Side-chain replacements in a minibinder against a bacterial SH3b domain-containing protein

The surface covered by the binder, on a bacterial SH3b domain-containing protein, was made up of loops, strands and a short helical stretch, with hydrophobic side chains lying among polar and charged ones. All structures were computer models, and every effect on binding was predicted from their interfaces rather than measured.

Target sequence: MKKYFIYLIPFTVFILFGSVEAWEVKSGDLFHVTGCENGELLVPVVNMWSKPGGLLTGAKVVGKLSGDGREDHGLKCQGAVVRTLEVREFKGRTFLKIKSIVNSKIGWITDSFVGKKFSESKCKSFFSDPEHIKNCLGK

Starting sequence of the 81-residue binder: MSEEEKPIPGYGVSPSTLRSIVKELAEYLLSEGIDPKKIPEEELDKIVKKIAERMRKGGPKARKYLPDIIDNAVLEWMKKR

Here is the predicted structure of the unmutated complex.
């Protein structure tokens, strides 16, 4: 009885309201970096680090990403577009090796900065610079 | 334990969090070639207070991106000089 009620409530909610709520970033995925938490911009510039776990390992900053897209594209909390190259667990935390579409630099960020998924079909409409379109399309 | 975790007046974060901010800010400044002892105390406190504010607003998760908060606060301070 108790087990049956528990499964009913979560199952119903996911079917009706949250079937696409969360997405899990994978190698090859594009997304907007976000510096926002609860709608408030806390990290205007997101660092790309030289090592996974950079916050804990003394890594160096190798690149910088906008955590907000307001000035660049009119998109609040949807910052720089990046491509995921690798997903790694390190000391119980998830880190992403990413490539910035605009600056072409490669580095590590925490998954805390993952924002909205970016569709590859938008590469040619979102970017105008041929080099950025090339990076976005995986070249 | 819980009473020693009370926010410090003027900073709005626990003593443990403030110690982490101060330690990591010093490490950051040294890594950038900036001697923390050469920064006027009033200016250094402004940087610490900005970091503390963002840590408070970000909640428990903000510990995961404290170095980014620090980098942003230092860069903002340097731009105002």
């Amino acid at each position: 009885m108790k087990k049956y009620f528990i499964y009913l409530i979560p199952f119903t909610v996911f079917i009706l309201f949250g079937s696409v709520e969360a997405w899990e970033v994978k190698s090859g995925d594009l997304f907007h970096v976000t510096g926002c938490e609860n709608g408030e911009l806390l990290v205007p510039v997101v660092n790309m680090w030289s090592k996974p776990g950079g916050l804990l390992t003394g890594a160096k900053v190798v690149g910088k990403l906008s955590g907000d897209g307001r000035e660049d594209h009119g998109l609040k909390c949807q910052g720089a577009v990046v491509r995921t190259l690798e997903v790694r667990e390190f000391k119980g935390r998830t880190f992403l090796k990413i490539k910035s579409i605009v600056n072409s630099k490669i580095g590590w960020i925490t998954d805390s900065f993952v924002g909205k998924k970016f569709s590859e079909s938008k590469c040619k409409s979102f970017f105008s610079d041929p080099e950025h379109i090339k990076n976005c399309l995986g070249k | 334990m819980s009473e020693e975790e009370k926010p410090i007046p003027g900073y709005g974060v626990s003593p443990s969090t403030l110690r982490s901010i101060v330690k990591e800010l010093a490490e950051y400044l040294l890594s950038e070639g900036i001697d923390p002892k050469k920064i006027p105390e009033e200016e250094l406190d402004k940087i610490v207070k900005k970091i503390a504010e963002r840590m408070r607003k970000g909640g428990p998760k903000a510990r995961k991106y404290l170095p980014d908060i620090i980098d942003n606060a230092v860069l903002e301070w340097m731009k105002k000089r």

Initially, the binder's third helix made most of the contacts, reaching target residues including Val43, Asn47, Trp49, Leu55 and Phe113. Each candidate was made from, and compared with, the best design so far, called the incumbent. Replaced residues always belong to the binder, and their contact partners to the target.

1. The first candidate changed Arg54 to Gln in helix 2 and Leu75 to Phe in helix 3. The arginine had grazed target Leu42 and Pro44, and the leucine target Lys64. The result was a predicted loss. No reliable pose emerged, and such faint original contacts offered little explanation.

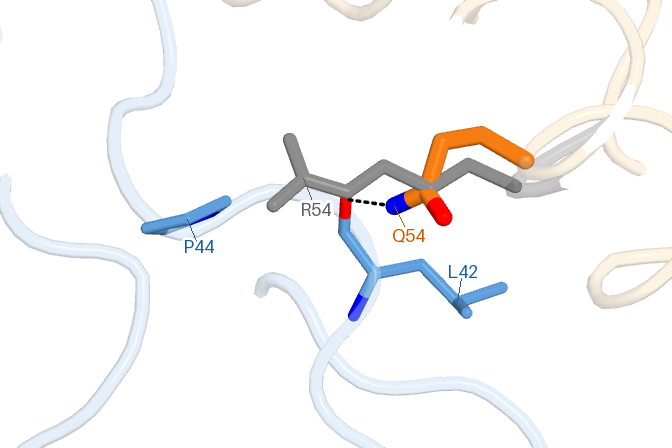
Arg54 to Gln near target Leu42 and Pro44, with the old side chain gray, the new one orange and target residues blue. Throughout, dashed lines are the polar contacts of just the one model drawn; only those that persist from model to model count as bonds in the text.

2. Helix 3 received Pro67 to Leu and Asp71 to Glu. The proline had rested on target Trp49 and Leu55, while the aspartate hydrogen-bonded to Asn47 and formed a salt bridge with target Lys64. The calculation disfavored the pair and could not place the binder with confidence. Glutamate preserves the charge, so its extra length, or the loss of proline's rigidity, may have mattered.

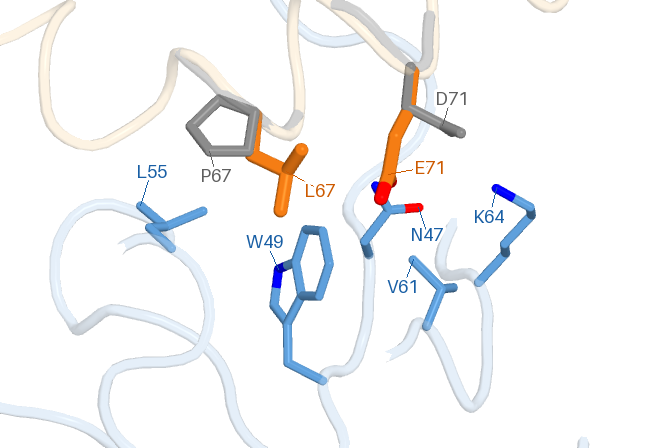
Asp71 to Glu and Pro67 to Leu, overlaid on the earlier pose, with target Asn47, Trp49, Leu55, Val61 and Lys64.

3. Thr17 to Val and Lys23 to Glu altered helix 1 positions that had no persistent contact with the target. Computed binding went up, and this candidate became the incumbent. Neither new residue engaged the target steadily, so the contacts did not explain the gain; an effect on the binder's own fold or charge was possible.

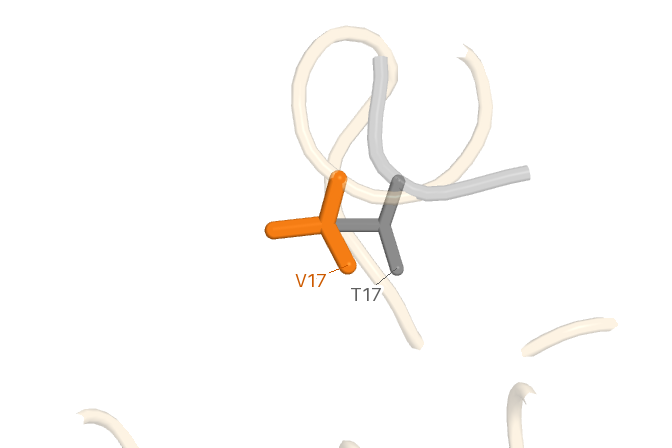
Thr17 to Val, with no target residue close enough to draw.

4. Further along helix 1 came Tyr28 to Arg and Glu32 to Lys. The tyrosine had lain against target Leu55, whereas the glutamate had no lasting partner. A large predicted gain followed, and both replacements were carried forward. The pose shifted, with Arg28 meeting target Leu56 and Lys32 brushing Leu55. Binder Arg54 gained a hydrogen bond to the Leu42 backbone, and binder Lys64 paired with Glu37 and leaned on Ser112. Binder Lys57 and Lys61 gave up salt bridges to Glu40 and Glu37, respectively. The benefit plausibly came from this reseating, though neither replacement could be credited alone.

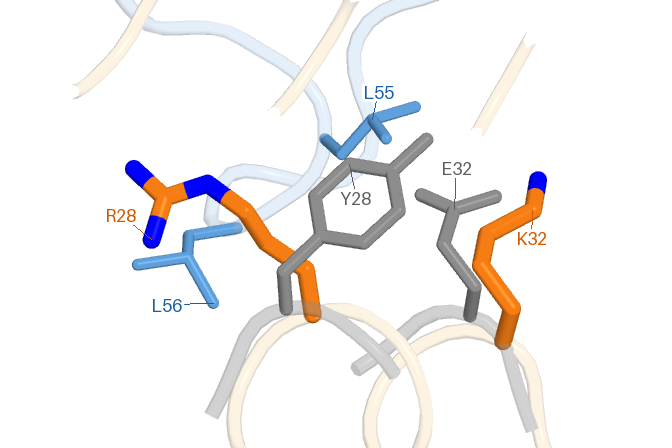
Tyr28 to Arg and Glu32 to Lys beside target Leu55 and Leu56, with the old binder overlaid on the new pose.

5. Ser31 to Arg was combined with Arg54 to Trp. The serine had skimmed target Leu55 and Leu56, and the arginine both packed against Leu42 and bonded to its backbone. This combination was expected to hurt badly, and no dependable pose was found. Tryptophan lacks arginine's flexible reach toward a backbone carbonyl, and the added bulk at position 31 may have crowded the leucines.

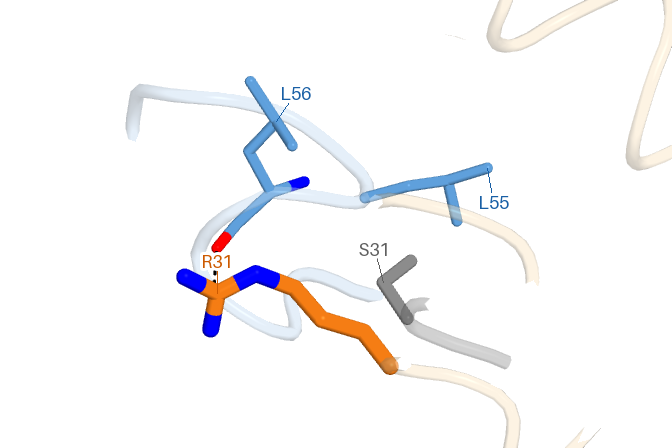
Ser31 to Arg beside target Leu55 and Leu56.

6. Tyr65 to His and Asp71 to Tyr both fell in helix 3. Tyr65 had hydrogen-bonded to the backbone of target Thr34, Cys36 and Ser112 while nestling among Gly35, Cys36, Glu37, Leu42, Val43, Ser112 and Phe113. Asp71, in the shifted pose, lay against Trp49 and Leu55 and bonded to the Leu55 backbone. Computed binding fell sharply, with the placement left uncertain. Histidine was probably too short to reproduce the tyrosine's bonds, and tyrosine may have been too large for position 71.

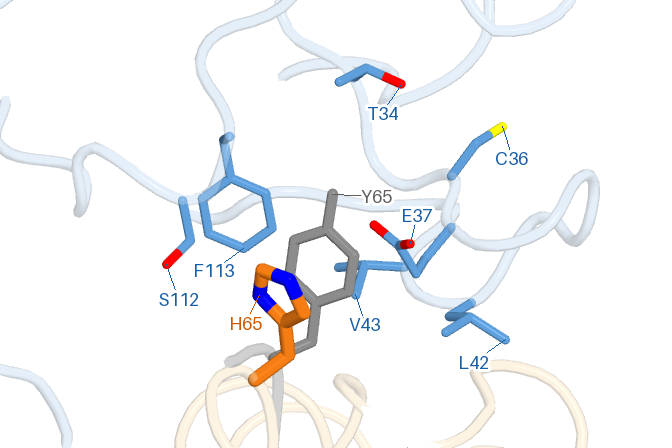
Tyr65 to His, overlaid on the earlier pose, among target Thr34, Cys36, Glu37, Leu42, Val43, Ser112 and Phe113.

7. The next candidate carried Lys32 to Arg and Pro67 to Asn. The lysine had only brushed target Leu55, and the proline now sat against Arg93. The pair was predicted to be deleterious. Arg32 packed more fully on Leu55, but Asn67 scarcely reached Arg93; binder Asp68 lost its salt bridge to that arginine, and Tyr65 its contact with Glu37. Removing proline may have loosened this part of helix 3.

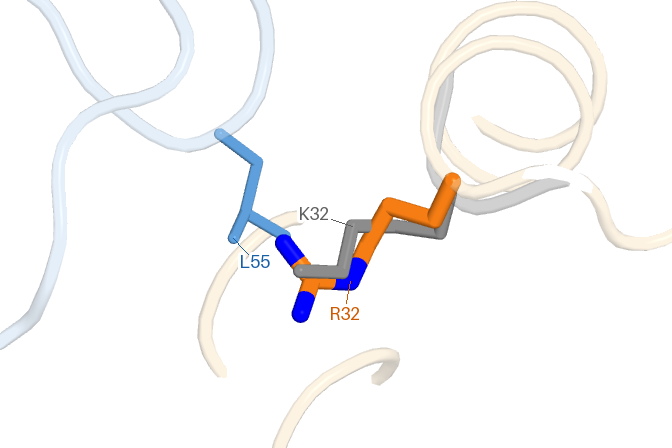
Lys32 to Arg next to target Leu55.

8. Lys61 to Leu and Tyr65 to Val replaced a lysine resting on target Glu37 and the tyrosine lodged between the Thr34 loop and Phe113. A large loss was predicted. Leu61 only grazed Glu37 and Asn38. Val65 still touched Leu42, Val43 and Phe113 but made none of the tyrosine's hydrogen bonds, and binder Lys64 lost its salt bridge with Glu37. Despite new backbone bonds nearby, hydrophobic contact alone seemed a poor substitute for a ring tipped with a hydroxyl.

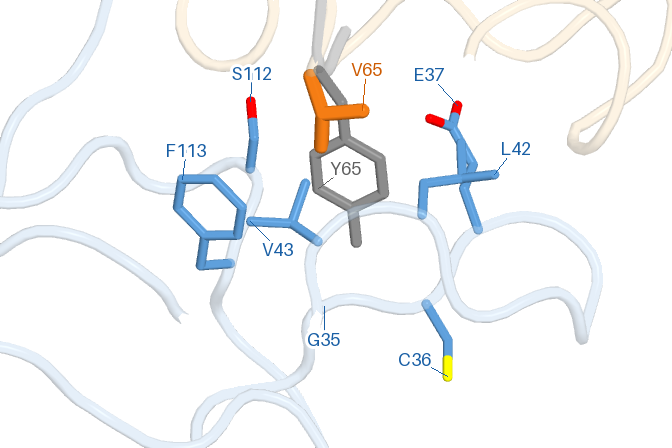
Tyr65 to Val among target Gly35, Cys36, Glu37, Leu42, Val43, Ser112 and Phe113.

9. Ser31 to Ala and Met78 to Ile involved a serine at the fringe of target Leu55 and Leu56 and a helix 3 methionine without a steady partner. They were predicted to be neutral, and the incumbent stayed. Each new residue behaved much like its predecessor. Binder Arg28 and Lys32 settled onto Leu55, while Asp68 lost its salt bridge to target Arg93 and Tyr65 its bond to Ser112, suggesting that these particular links could be traded for others.

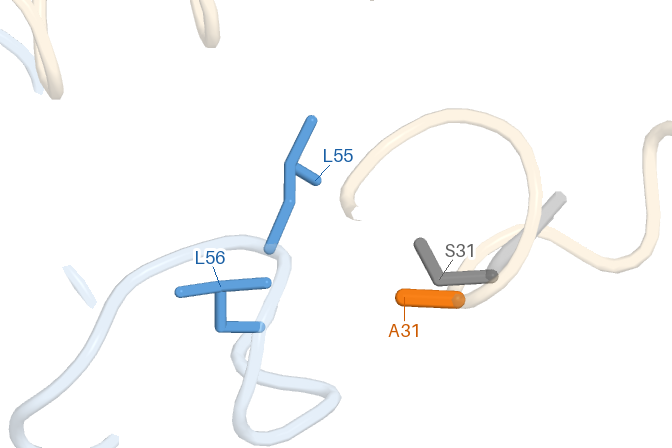
Ser31 to Ala beside target Leu55 and Leu56.

10. Lys57 to Ser shortened a helix 2 residue lying against target Glu40, and Asn72 to Gln lengthened a helix 3 residue bonded to Asn47 and the Val45 backbone. The calculation strongly disfavored this candidate, which had no well-defined pose. An extra methylene could have carried the amide past its partners, although losing a positive charge near Glu40 was another possible cause.

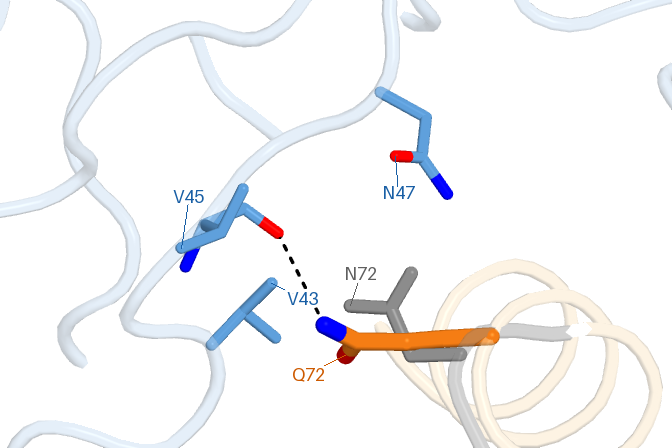
Asn72 to Gln near target Val43, Val45 and Asn47.

11. Tyr65 to Val was paired with Asp71 to Ala, replacing the side chains that bonded to the target backbone around Cys36 and at Leu55. Computed binding dropped steeply. In a shifted pose, Val65 kept only Phe113, and Ala71 barely reached Asn47. Binder Lys61 found the backbone of Cys36 and Ser112, but Arg28, Arg54 and Lys57 lost contacts. The binder had apparently slipped once both attachments were removed.

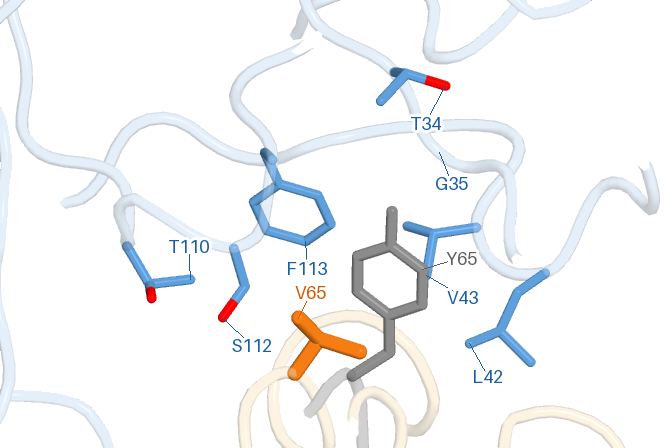
Tyr65 to Val with target Thr34, Gly35, Leu42, Val43, Thr110, Ser112 and Phe113.

12. Ile21 to Val, at a helix 1 position with no regular target contact, accompanied Asp71 to Ala, which removed the carboxylate beside target Trp49 and Leu55. The two were predicted to be highly deleterious, and no credible complex was obtained. Alanine's inability to bond to the Leu55 backbone was the more direct explanation, though valine might have disturbed the binder's own packing.

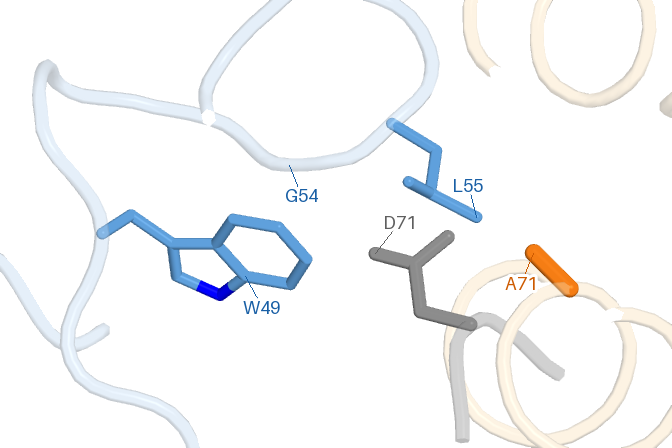
Asp71 to Ala, overlaid on the earlier pose, near target Trp49, Gly54 and Leu55.

13. Lys57 to Val and Asp71 to Tyr exchanged the charged residues touching target Glu40 and the Trp49–Leu55 patch, respectively. The predicted loss was large, and the binding mode unresolved. An aromatic ring might seem suited to that patch, but the aspartate's compact shape and backbone bond probably mattered more. Valine, a weak helix former, may have contributed.

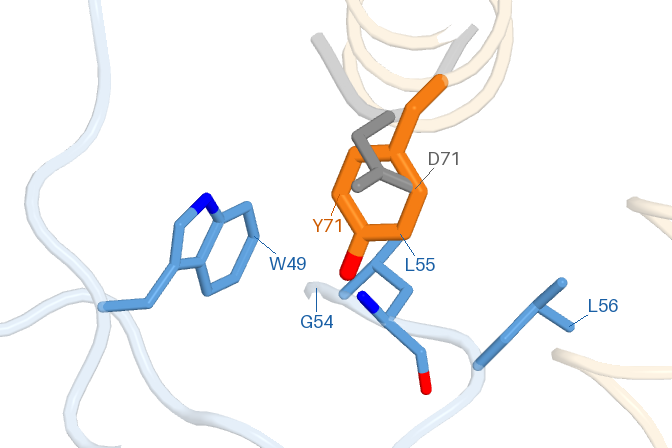
Asp71 to Tyr, overlaid on the earlier pose, near target Trp49, Gly54, Leu55 and Leu56.

14. Arg54 to Ser and Leu75 to Val shortened the arginine bonded to the target's Leu42 backbone and the leucine now resting on Leu55. Computed binding went down markedly. Val75 touched Trp49, Leu55 and Val61, but Ser54 merely grazed Leu42, and binder Tyr65 lost its hold on Thr34 and Gly35. Wider hydrophobic contact on one side apparently did not offset the hydrogen bonds lost on the other.

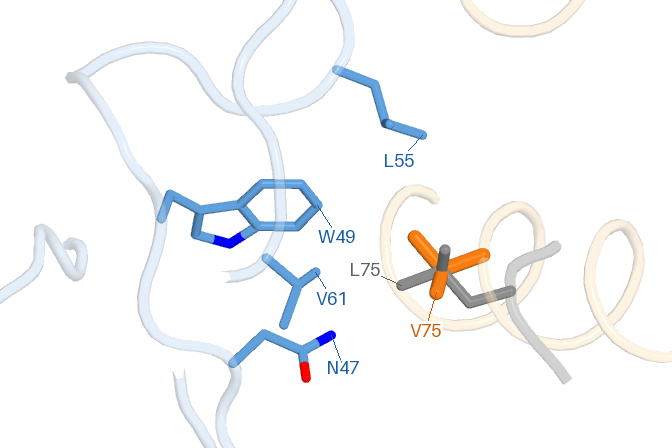
Leu75 to Val with target Asn47, Trp49, Leu55 and Val61.

15. Asp71 to Ala and Leu75 to Ala trimmed residues one helical turn apart, both in contact with target Leu55. This was expected to hurt considerably, and modelling gave no trustworthy pose. Methyl groups presumably left Leu55 poorly covered and its backbone without a partner.

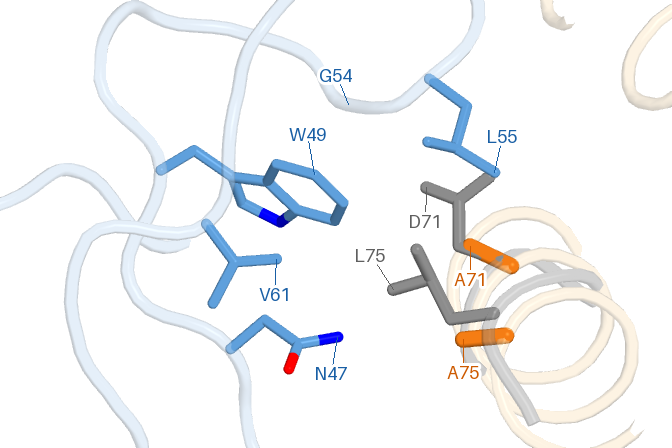
Asp71 to Ala and Leu75 to Ala, overlaid on the earlier pose, with target Asn47, Trp49, Gly54, Leu55 and Val61.

16. Arg54 to Met and Tyr65 to Asp replaced residues that both packed against target Leu42 and bonded to the target backbone. The calculation weighed heavily against them and settled on no convincing arrangement. Methionine cannot donate arginine's hydrogen bond, and aspartate would probably be uncomfortable among Leu42, Val43 and Phe113.

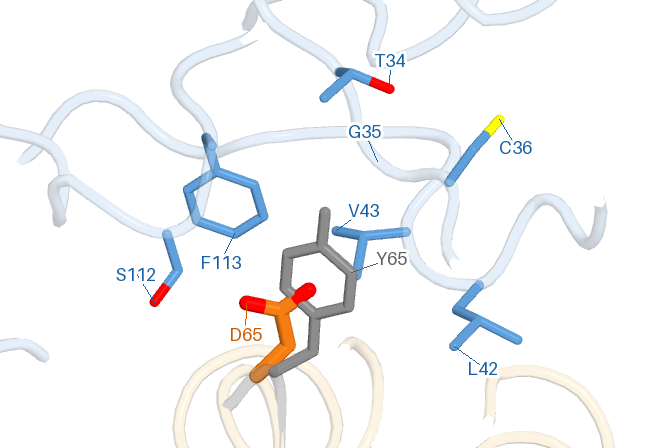
Tyr65 to Asp, overlaid on the earlier pose, among target Thr34, Gly35, Cys36, Leu42, Val43, Ser112 and Phe113.

17. Ala62 to Lys enlarged a helix 3 residue lightly touching target Glu37 and Leu42, while Tyr65 to Gln replaced the ring in the adjoining pocket. A severe loss was predicted, with no secure placement. Glutamine can form hydrogen bonds but lacks a broad packing face, and lysine may have lacked room despite the nearby negative charge.

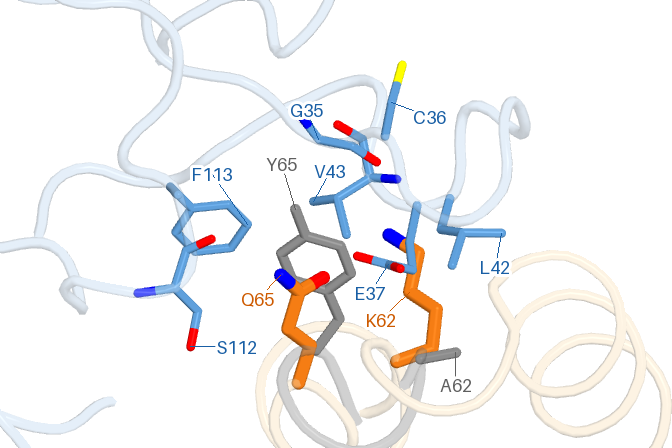
Tyr65 to Gln and Ala62 to Lys, overlaid on the earlier pose, with target Gly35, Cys36, Glu37, Leu42, Val43, Ser112 and Phe113.

18. Gly58 to Glu and Pro67 to Val altered a helix 2 glycine skirting target Glu37, Asn38 and Leu42, and the proline against Arg93. Computed binding declined greatly, and the pose was indeterminate. Glutamate would bring bulk and like charge close to Glu37, while valine would lack proline's backbone constraint; either could have been responsible.

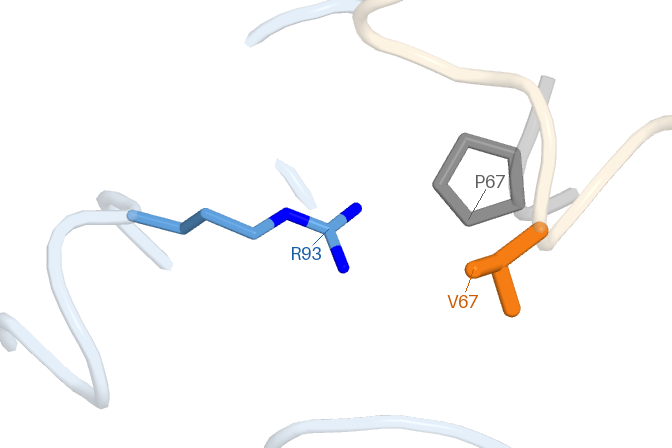
Pro67 to Val, overlaid on the earlier pose, beside target Arg93.

19. Tyr65 to Ile was combined with Asp68 to Val. The tyrosine had filled the pocket by target Val43 and Phe113, and the aspartate had touched Phe113 and paired with Arg93. The candidate was strongly disfavored by the calculation and yielded no reliable complex. Both replacements offered hydrophobic surface but no polar group, which probably left their former partners unsatisfied.

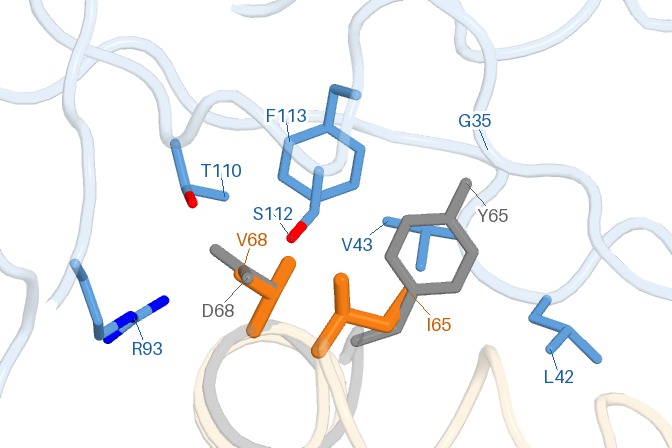
Tyr65 to Ile and Asp68 to Val, overlaid on the earlier pose, with target Gly35, Leu42, Val43, Arg93, Thr110, Ser112 and Phe113.

The best design overall was candidate 4, which carried Thr17 to Val, Lys23 to Glu, Tyr28 to Arg and Glu32 to Lys. Its interface was modelled with confidence, and its predicted binding was far better than that of the starting design.

Final sequence: MSEEEKPIPGYGVSPSVLRSIVEELAERLLSKGIDPKKIPEEELDKIVKKIAERMRKGGPKARKYLPDIIDNAVLEWMKKR

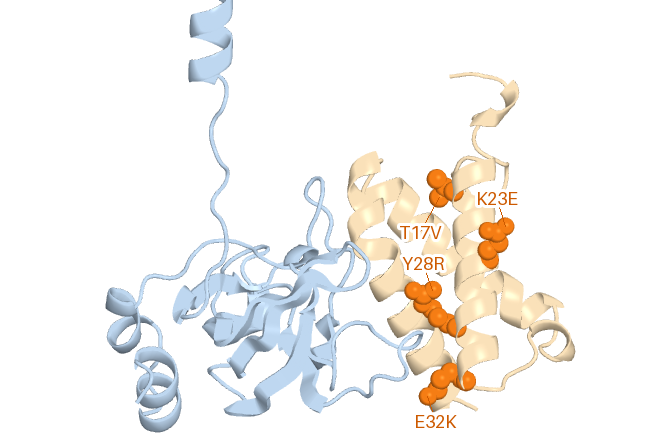
The final complex, with the target pale blue, the binder pale orange and side chains differing from the start as orange spheres.

Because replacements came in pairs, the preferences of individual positions remained inferences. The predictions favored a binder whose third helix combined packing with hydrogen bonds to the target backbone. The clearest preferences were tyrosine at binder position 65, packed against target Leu42, Val43 and Phe113 and bonded to Thr34 and Cys36, and a compact aspartate at 71, beside Trp49 and Leu55. Support appeared to come from Arg54 at the target's Leu42 backbone, Asn72 at Val45 and Asn47, Pro67 and Asp68 near Arg93, and Leu75 on Leu55.

Around this core, the predictions favored Arg28 and Lys32 together near target Leu55 and Leu56, and retained binder lysines 57, 61 and 64 facing the acidic loop containing Glu37 and Glu40. They argued against large side chains at binder positions 31, 58 and 62, against smaller substitutes for Tyr65, and above all against trading backbone hydrogen bonds for hydrophobic contact alone.